The target is cyclo(L-leucyl-L-leucyl) synthase from Corynebacterium jeikeium.

Target sequence: MGESKQEHLIVGVSPFNPRFTPEWLSSAFQWGAERFNTVDVLHPGEISMSLLTSTGTPLGRAKRKVRQQCNRDMRNVEHALEISGIKLGRGKPVLISDYLQTQSYQCRRRSVIAEFQNNQIFQDACRAMSRAACQSRLRVTNVNIEPDIETAVKYIFDELPAYTHCSDLFEYETAALGYPTEWPIGKLIESGLTSLERDPNSSFIVIDFEKELIDD

Starting minibinder sequence: MELEVKILSYEAKNGGYIFFFFHISKKSGKVKYADVFYIRSNGDANKIDIKNAKTPEEVIKEFLKEFEKKEGKSLEGNIDIEEILEKLK

Here is the predicted structure of the unmutated complex.
């Protein structure tokens, strides 16, 4: 009856974001192991390519850059596992790109696209977030072009199902997706301003090493 | 509670990007709370909750104060409050 919570934590890693150092990841893994039965990692894999192509990187170069970044991210995860002594429940990171073509993932992705087409508030928020991500990329790469926002929003279509349905889509009985910050699109969904629903077995939590208060 | 959400994005002169989520009472027309996200040049998002402001202008001013406390530097001079308010109209 009063046993500890037996949830799976999936730590989300964003490519091209320097905060996901081995030190941060090892702390997140230790934090997770103290609170969850298993700890895993979610990484987008190759789907982040649309961010590069939307900001001026030719497709062939974008493919190479994404692979290089994925390899670097995996080395950081491996290093963090060594530091923390934690073993992933799946043995390796879960990649969105490995599940993207499944029927269930595509079903959820189609719902996101339909919402984008039929909900102006959601559409505007997605475009604003995509523009912000593109501007951050252009600034880091020192490229001065007008980003292709419509290509960039496709990254949101690919990513959002993992946010709302991580348990179902990645084959967990229950799962919490953990990330260091809140996500504005996620906030829109949690506020009930879209028709998109969260799988009741899937949750999102902010990983905050300071003062963690557990509310029911 | 019946709330309307108004969303606004703004690019600061220093290259930061800001999202305002104003939660406005449908009954009174006043802001009940706001979520403000600041996107840094490295893509990292930081959220600041604004709970005690009643107008969009108050939200923006309170955000600037909280940002300076948390980030150790000021965004004043990098944003144009009147421009933001005009975009909300």
């Amino acid at each position: 009856m009063g046993e500890s919570k037996q949830e799976h934590l999936i730590v989300g890693v964003s490519p091209f974001n320097p905060r996901f150092t081995p030190e941060w990841l090892s702390s997140a893994f230790q934090w997770g192991a103290e609170r969850f039965n298993t700890v895993d990692v979610l990484h987008p894999g190759e789907i982040s390519m649309s961010l590069l192509t939307s900001t001026g990187t030719p497709l062939g170069r974008a493919k190479r850059k994404v692979r290089q970044q994925c390899n670097r991210d995996m080395r950081n995860v491996e290093h963090a596992l060594e530091i923390s002594g934690i073993k992933l429940g799946r043995g390796k990171p879960v990649l969105i790109s490995d599940y993207l073509q499944t029927q269930s993932y595509q079903c959820r992705r189609r719902s996101v696209i339909a919402e984008f087409q039929n909900n102006q508030i959601f559409q505007d928020a997605c475009r604003a977030m995509s523009r912000a991500a593109c501007q951050s990329r252009l600034r880091v790469t020192n490229v001065n072009i007008e980003p292709d926002i419509e290509t960039a929003v496709k990254y949101i279509f690919d990513e959002l199902p993992a946010y709302t349905h991580c348990s179902d889509l990645f084959e967990y009985e229950t799962a919490a997706l953990g990330y260091p910050t809140e996500w504005p699109i996620g906030k829109l969904i949690e506020s009930g301003l879209t028709s998109l629903e969260r799988d009741p077995n899937s949750s999102f939590i902010v990983i905050d090493f300071e003062k963690e208060l557990i509310d029911d | 509670m019946e709330l309307e959400v108004k969303i606004l994005s703004y690019e600061a002169k220093n290259g930061g990007y800001i999202f305002f989520f104003f939660h406005i009472s449908k009954k009174s027309g006043k802001v009940k709370y706001a979520d403000v996200f600041y996107i840094r040049s490295n893509g990292d998002a930081n959220k600041i909750d604004i709970k005690n402001a009643k107008t969009p202008e108050e939200v923006i001013k309170e955000f600037l104060k909280e940002f300076e406390k948390k980030e150790g530097k000021s965004l004043e001079g990098n944003i144009d409050i009147e421009e933001i308010l005009e975009k909300l109209k």

All structures and binding effects described here come from computation rather than experiment.

## Trial 1: E11P/D44E

E11P/D44E probably binds more weakly than the starting design, by prediction, so the start remains the baseline. The binder's Glu11 and Asp44 form salt bridges with target Arg139 and Arg19, respectively, but the variant cannot be placed reliably. Proline removes a charge and a backbone NH from strand 1, which makes it a suspect, though the longer acid may also contribute.

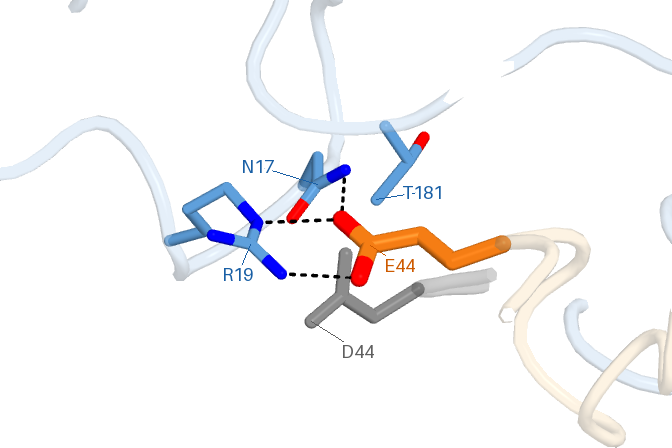
D44E, with the old side chain in gray, the new one in orange, and target Asn17, Arg19 and Thr181 in blue. Only one of the repeated predictions is pictured each time, with dashes for its possible hydrogen bonds; the text goes by what most predictions agree on, which may be fewer bonds.

## Trial 2: I7M/G15I/R40T

I7M/G15I/R40T is predicted to bind far more tightly and becomes the baseline. On strand 1, Met7 rests against target Leu188 as isoleucine did, while the binder's Ile15 and Thr40 make no lasting target contact. Elsewhere, binder His23 gains a hydrogen bond to target Lys187, and Ala45 meets target Glu182. Isoleucine and threonine both suit β-strands, so a better-ordered sheet is a plausible explanation, but no single replacement can take the credit.

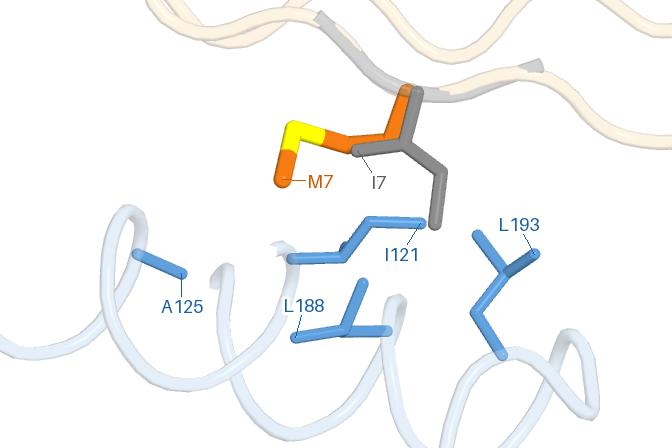
I7M near target Ile121, Ala125, Leu188 and Leu193, with the old binder superposed on the new pose.

## Trial 3: T40N/N42D

T40N/N42D leaves predicted binding about the same and is not kept. Binder position 40 stays out of contact. In the neighboring loop, Asp42 keeps the hydrogen bond that Asn42 makes to target Ser136, perhaps because a bond involving backbone depends little on this change of side chain.

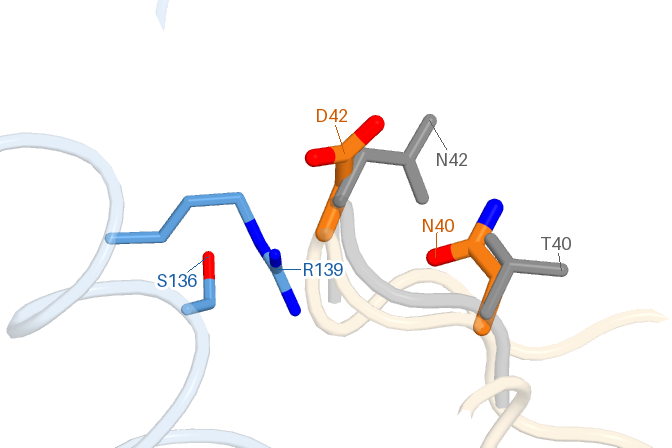
N42D and T40N with target Ser136 and Arg139.

## Trial 4: M7I/H23P/D44E

With M7I/H23P/D44E, the design is predicted to bind far more weakly, and the baseline stands. No dependable model of the complex emerges. Proline at binder position 23 cannot reproduce histidine's hydrogen bond to target Lys187 and may distort strand 2. D44E again accompanies a strand proline, so its own effect remains unknown.

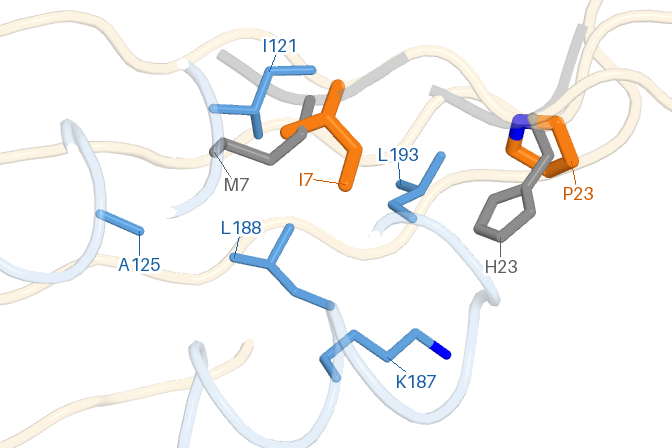
M7I and H23P with target Ile121, Ala125, Lys187, Leu188 and Leu193.

## Trial 5: L8V/S9V/D35E

L8V/S9V/D35E is predicted to bind more tightly, and all three replacements are carried forward. Binder Val9 lies against target Asp124, which serine only grazed, while Val8 stays off the interface. On strand 3, Glu35 preserves aspartate's packing and salt bridge with target Lys187, although binder His23 loses its hydrogen bond to that lysine. The gain could reflect added packing, valine's preference for strands or glutamate's longer reach.

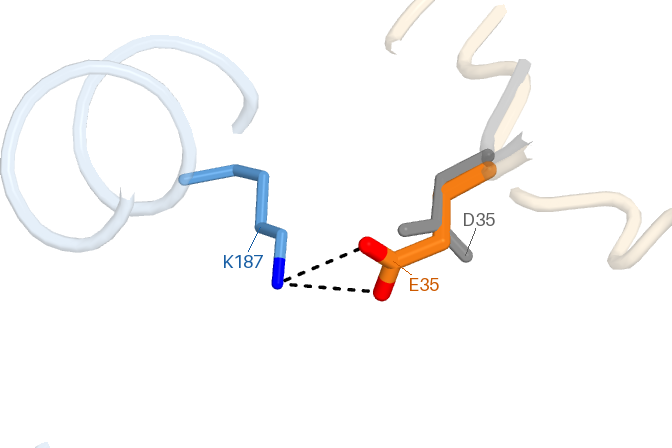
D35E beside target Lys187.

## Trial 6: V5F/G43N/A45Q

V5F/G43N/A45Q is expected to bind far more weakly and is dropped. Binder Phe5 adds contact with target Leu193, and Asn43 meets target Ala133 and Ser136. On strand 4, however, Gln45 loses the backbone-to-backbone hydrogen bond that Ala45 makes with target Glu182, and neighboring Asp44 loses its salt bridge to target Arg19. Larger side chains may keep this strand from approaching closely.

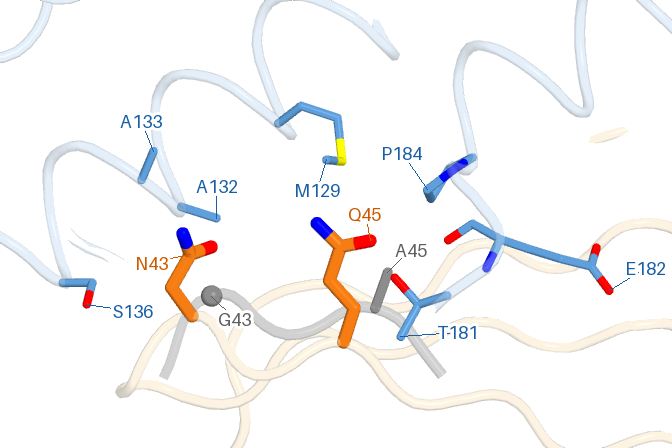
A45Q and G43N among target residues including Ala133, Ser136 and Glu182.

## Trial 7: V9M/E35D/K47S

The V9M/E35D/K47S variant is predicted to bind more weakly, leaving the baseline in place. Binder Met9 reaches target Ala128 as well as Asp124, but Ser47 gives up lysine's packing against target Glu182. Binder Asp35 still pairs with target Lys187, yet now sits near the negative charge of that same glutamate, so repulsion may contribute. The binder also loses the Asp44 salt bridge and Tyr17's contacts with target Arg131 and Ala132.

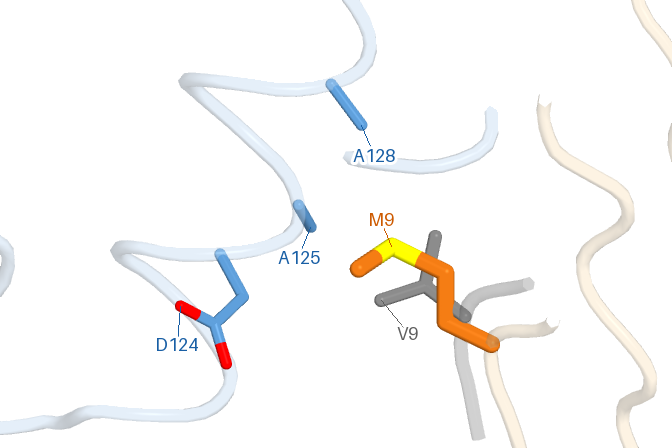
V9M with target Asp124, Ala125 and Ala128.

## Trial 8: I39M/S41D/N46H

Predicted binding hardly moves with I39M/S41D/N46H, and the baseline is retained. On strand 3, Met39 covers target Met129 and Ala132 as isoleucine does, suggesting that either hydrophobic shape fits. Binder Asp41 gains packing and a backbone hydrogen bond with target Arg139, while Tyr17 slips off target Ala132. Binder position 46 remains peripheral.

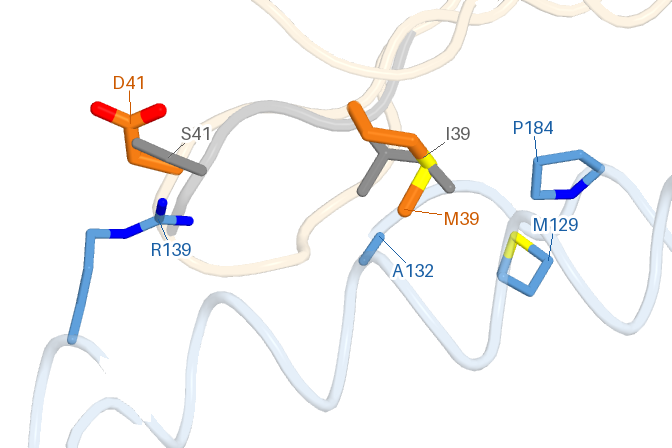
I39M and S41D with target Met129, Ala132, Arg139 and Pro184.

## Trial 9: M7A/T40R

M7A/T40R is predicted to bind about as tightly as the baseline and is not adopted. Binder Ala7 only brushes target Leu188, and Arg40 finds no steady partner. Binder Val9 picks up target Ile121 and Ala125, while Phe21 reaches target Leu193. This repacking may offset both the missing methionine and the loss of binder Ala45's backbone hydrogen bond.

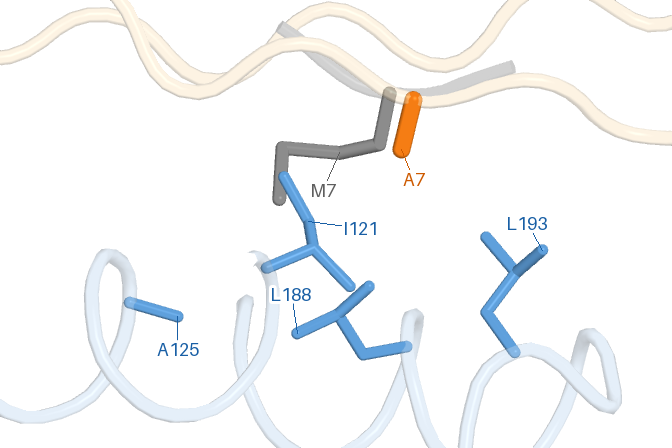
M7A with target Ile121, Ala125, Leu188 and Leu193.

## Trial 10: F19L/S41Q/N42W

F19L/S41Q/N42W makes little difference to computed binding, so the baseline holds. In the binder's loop, Trp42 spreads over target Phe16, Asn17, Pro18, Ser136, Arg137 and Val140, and Gln41 hydrogen-bonds to target Ser136 and Arg139. On strand 2, Leu19 largely gives up phenylalanine's packing against target Ala125, Met129 and Pro184. Gains at the rim may be cancelling a loss at the center.

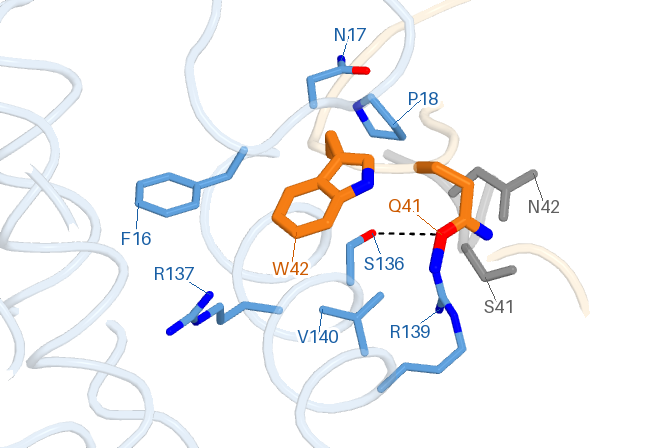
N42W and S41Q near target residues including Phe16, Pro18, Ser136 and Arg139, with the old binder superposed on the new pose.

## Trial 11: F19A/F37W

F19A/F37W is predicted to bind far more weakly and is set aside. In the baseline, binder Phe19 and Phe37 both contact target Pro184, with Phe37 also lying against target Glu182 and Lys187. The variant has no trustworthy pose. Alanine could leave a cavity and tryptophan could crowd its neighbors, but the two effects cannot be separated.

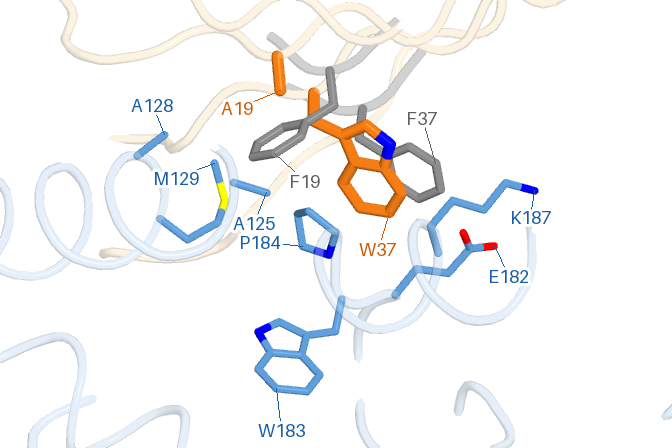
F37W and F19A among target residues including Met129, Glu182, Pro184 and Lys187.

## Trial 12: Y17I/H23Y/K47Y

Carrying Y17I/H23Y/K47Y, the design is modelled as binding far more weakly, and the baseline stays. The binder's Ile17 and Tyr47 keep their predecessors' partners, and Tyr23 gains a hydrogen bond to target Ser191, so local contacts do not explain the drop. The losses lie elsewhere, suggesting a shift in how the sheet sits. Binder Asp44 loses its salt bridge to target Arg19, Asn42 its bond to target Ser136, and Glu35 its packing against target Lys187.

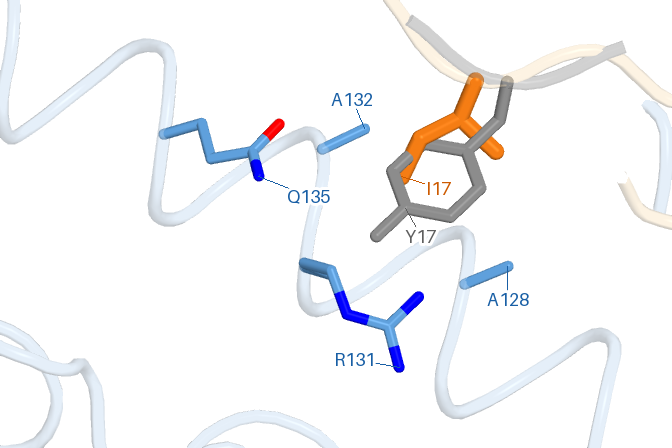
Y17I with target Ala128, Arg131, Ala132 and Gln135.

## Trial 13: G16I/S41E

G16I/S41E is predicted to bind slightly more tightly and becomes the baseline. Binder Glu41 lies against target Arg139, which serine only skimmed. Their charges are complementary, although no salt bridge appears. Binder Ile16 has no steady target contact but may stiffen strand 2, where Ile15 now meets target Gln135. Either replacement could supply the small gain.

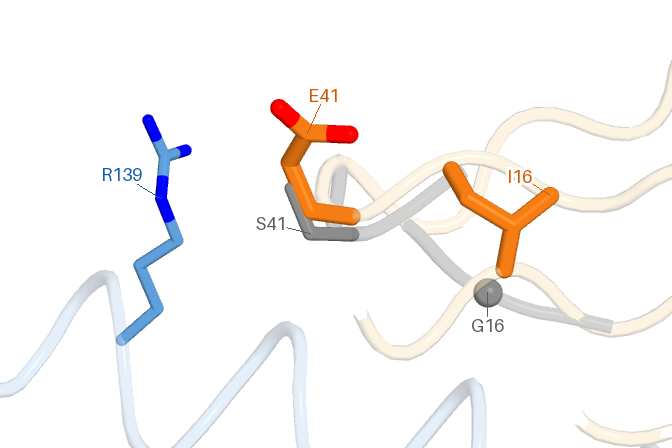
S41E and G16I with target Arg139.

## Trial 14: V9A/G43L/A45H

V9A/G43L/A45H is expected to bind more weakly and is not kept. Binder Ala9 loses valine's contact with target Ala125. On strand 4, Leu43 meets target Ser136, while His45 touches target Thr181 and gives up alanine's packing and backbone bond with target Glu182. The binder's Asn42 hydrogen bond and Asp44 salt bridge also go. As in trial 6, bulk at positions 43 and 45 may displace the strand.

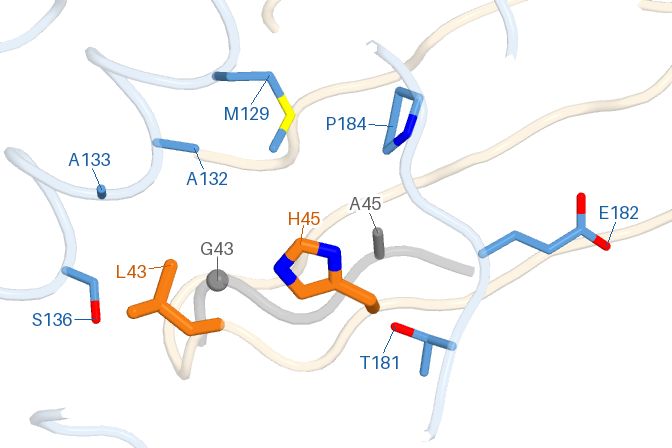
A45H and G43L among target residues including Ser136, Thr181 and Glu182.

## Trial 15: Y17M/E35Y/N46S

With Y17M/E35Y/N46S, the binder is predicted to bind more weakly, so the baseline is unchanged. The pose itself is different. Binder position 17 leaves target Ala128, Arg131 and Ala132 for Lys187, while Tyr35 hydrogen-bonds to target Asp124, and Ser46 has no steady contact. Removing an aromatic contact and a salt bridge together may deprive the sheet of features that set its orientation.

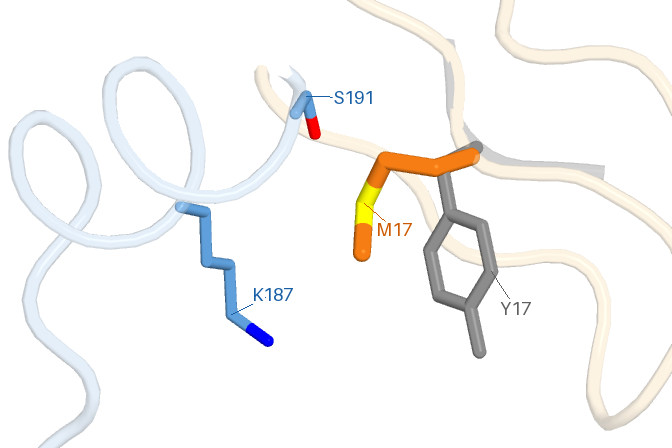
Y17M with target Lys187 and Ser191, the old binder superposed on the new pose.

## Trial 16: V5I/N46S

V5I/N46S leaves predicted binding essentially unchanged and is not carried forward. Binder Ile5 contacts target Ser191 as valine does, and Ser46, like asparagine, only grazes target Glu182. Binder Glu35 loses its packing against target Lys187 at no evident cost.

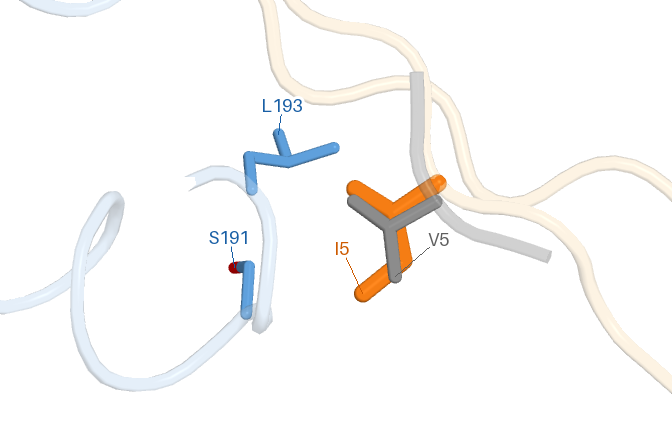
V5I with target Ser191 and Leu193.

## The resulting design

The best design is the baseline from trial 13, predicted to bind far more tightly than the start, with a confidently modelled interface. It carries I7M/L8V/S9V/G15I/G16I/D35E/R40T/S41E.

Final sequence: MELEVKMVVYEAKNIIYIFFFFHISKKSGKVKYAEVFYITENGDANKIDIKNAKTPEEVIKEFLKEFEKKEGKSLEGNIDIEEILEKLK

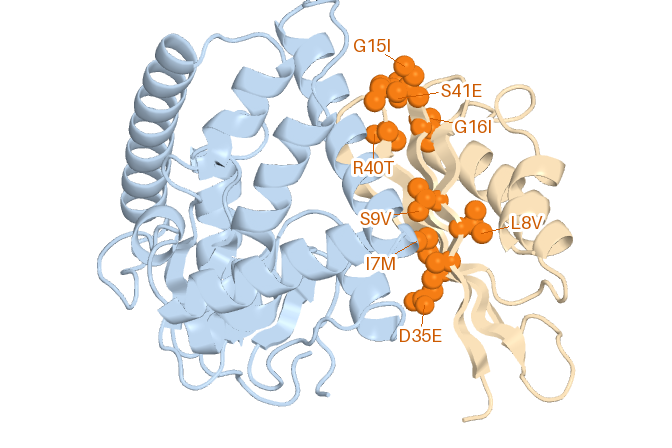
The whole final complex, with the target in pale blue, the binder in pale orange and side chains that differ from the start as orange spheres.

## What the target wants

The predictions favor a hydrophobic sheet face laid over the target's helices. The binder's aromatic Tyr17, Phe19, Phe21 and Phe37, supported by Met7, Val9 and Ile39, cover a surface that includes target Ala125, Ala128, Met129, Ala132, Pro184 and Leu188. There is some latitude, since variants with binder Ala7, Leu19 or Met39 hold level, though each has accompanying replacements.

Around this center, the favored designs place acids at binder positions 35, 41 and 44, facing target Lys187, Arg139 and Arg19, respectively. Loss of the Arg19 salt bridge recurs in variants predicted to bind more weakly. The favored designs also keep Gly43 and Ala45 small, which appears to let strand 4 approach target Glu182, where binder Lys47 also rests. Strand-forming β-branched residues at binder positions 8, 15, 16 and 40 accompany the gains despite little direct contact.

The predictions argue against prolines in the binder's strands, bulk at both 43 and 45, combining F19A with F37W, and giving up Tyr17 and Glu35 together. New contacts at the rim appear to be worth little when the central packing or the seating of strand 4 is lost.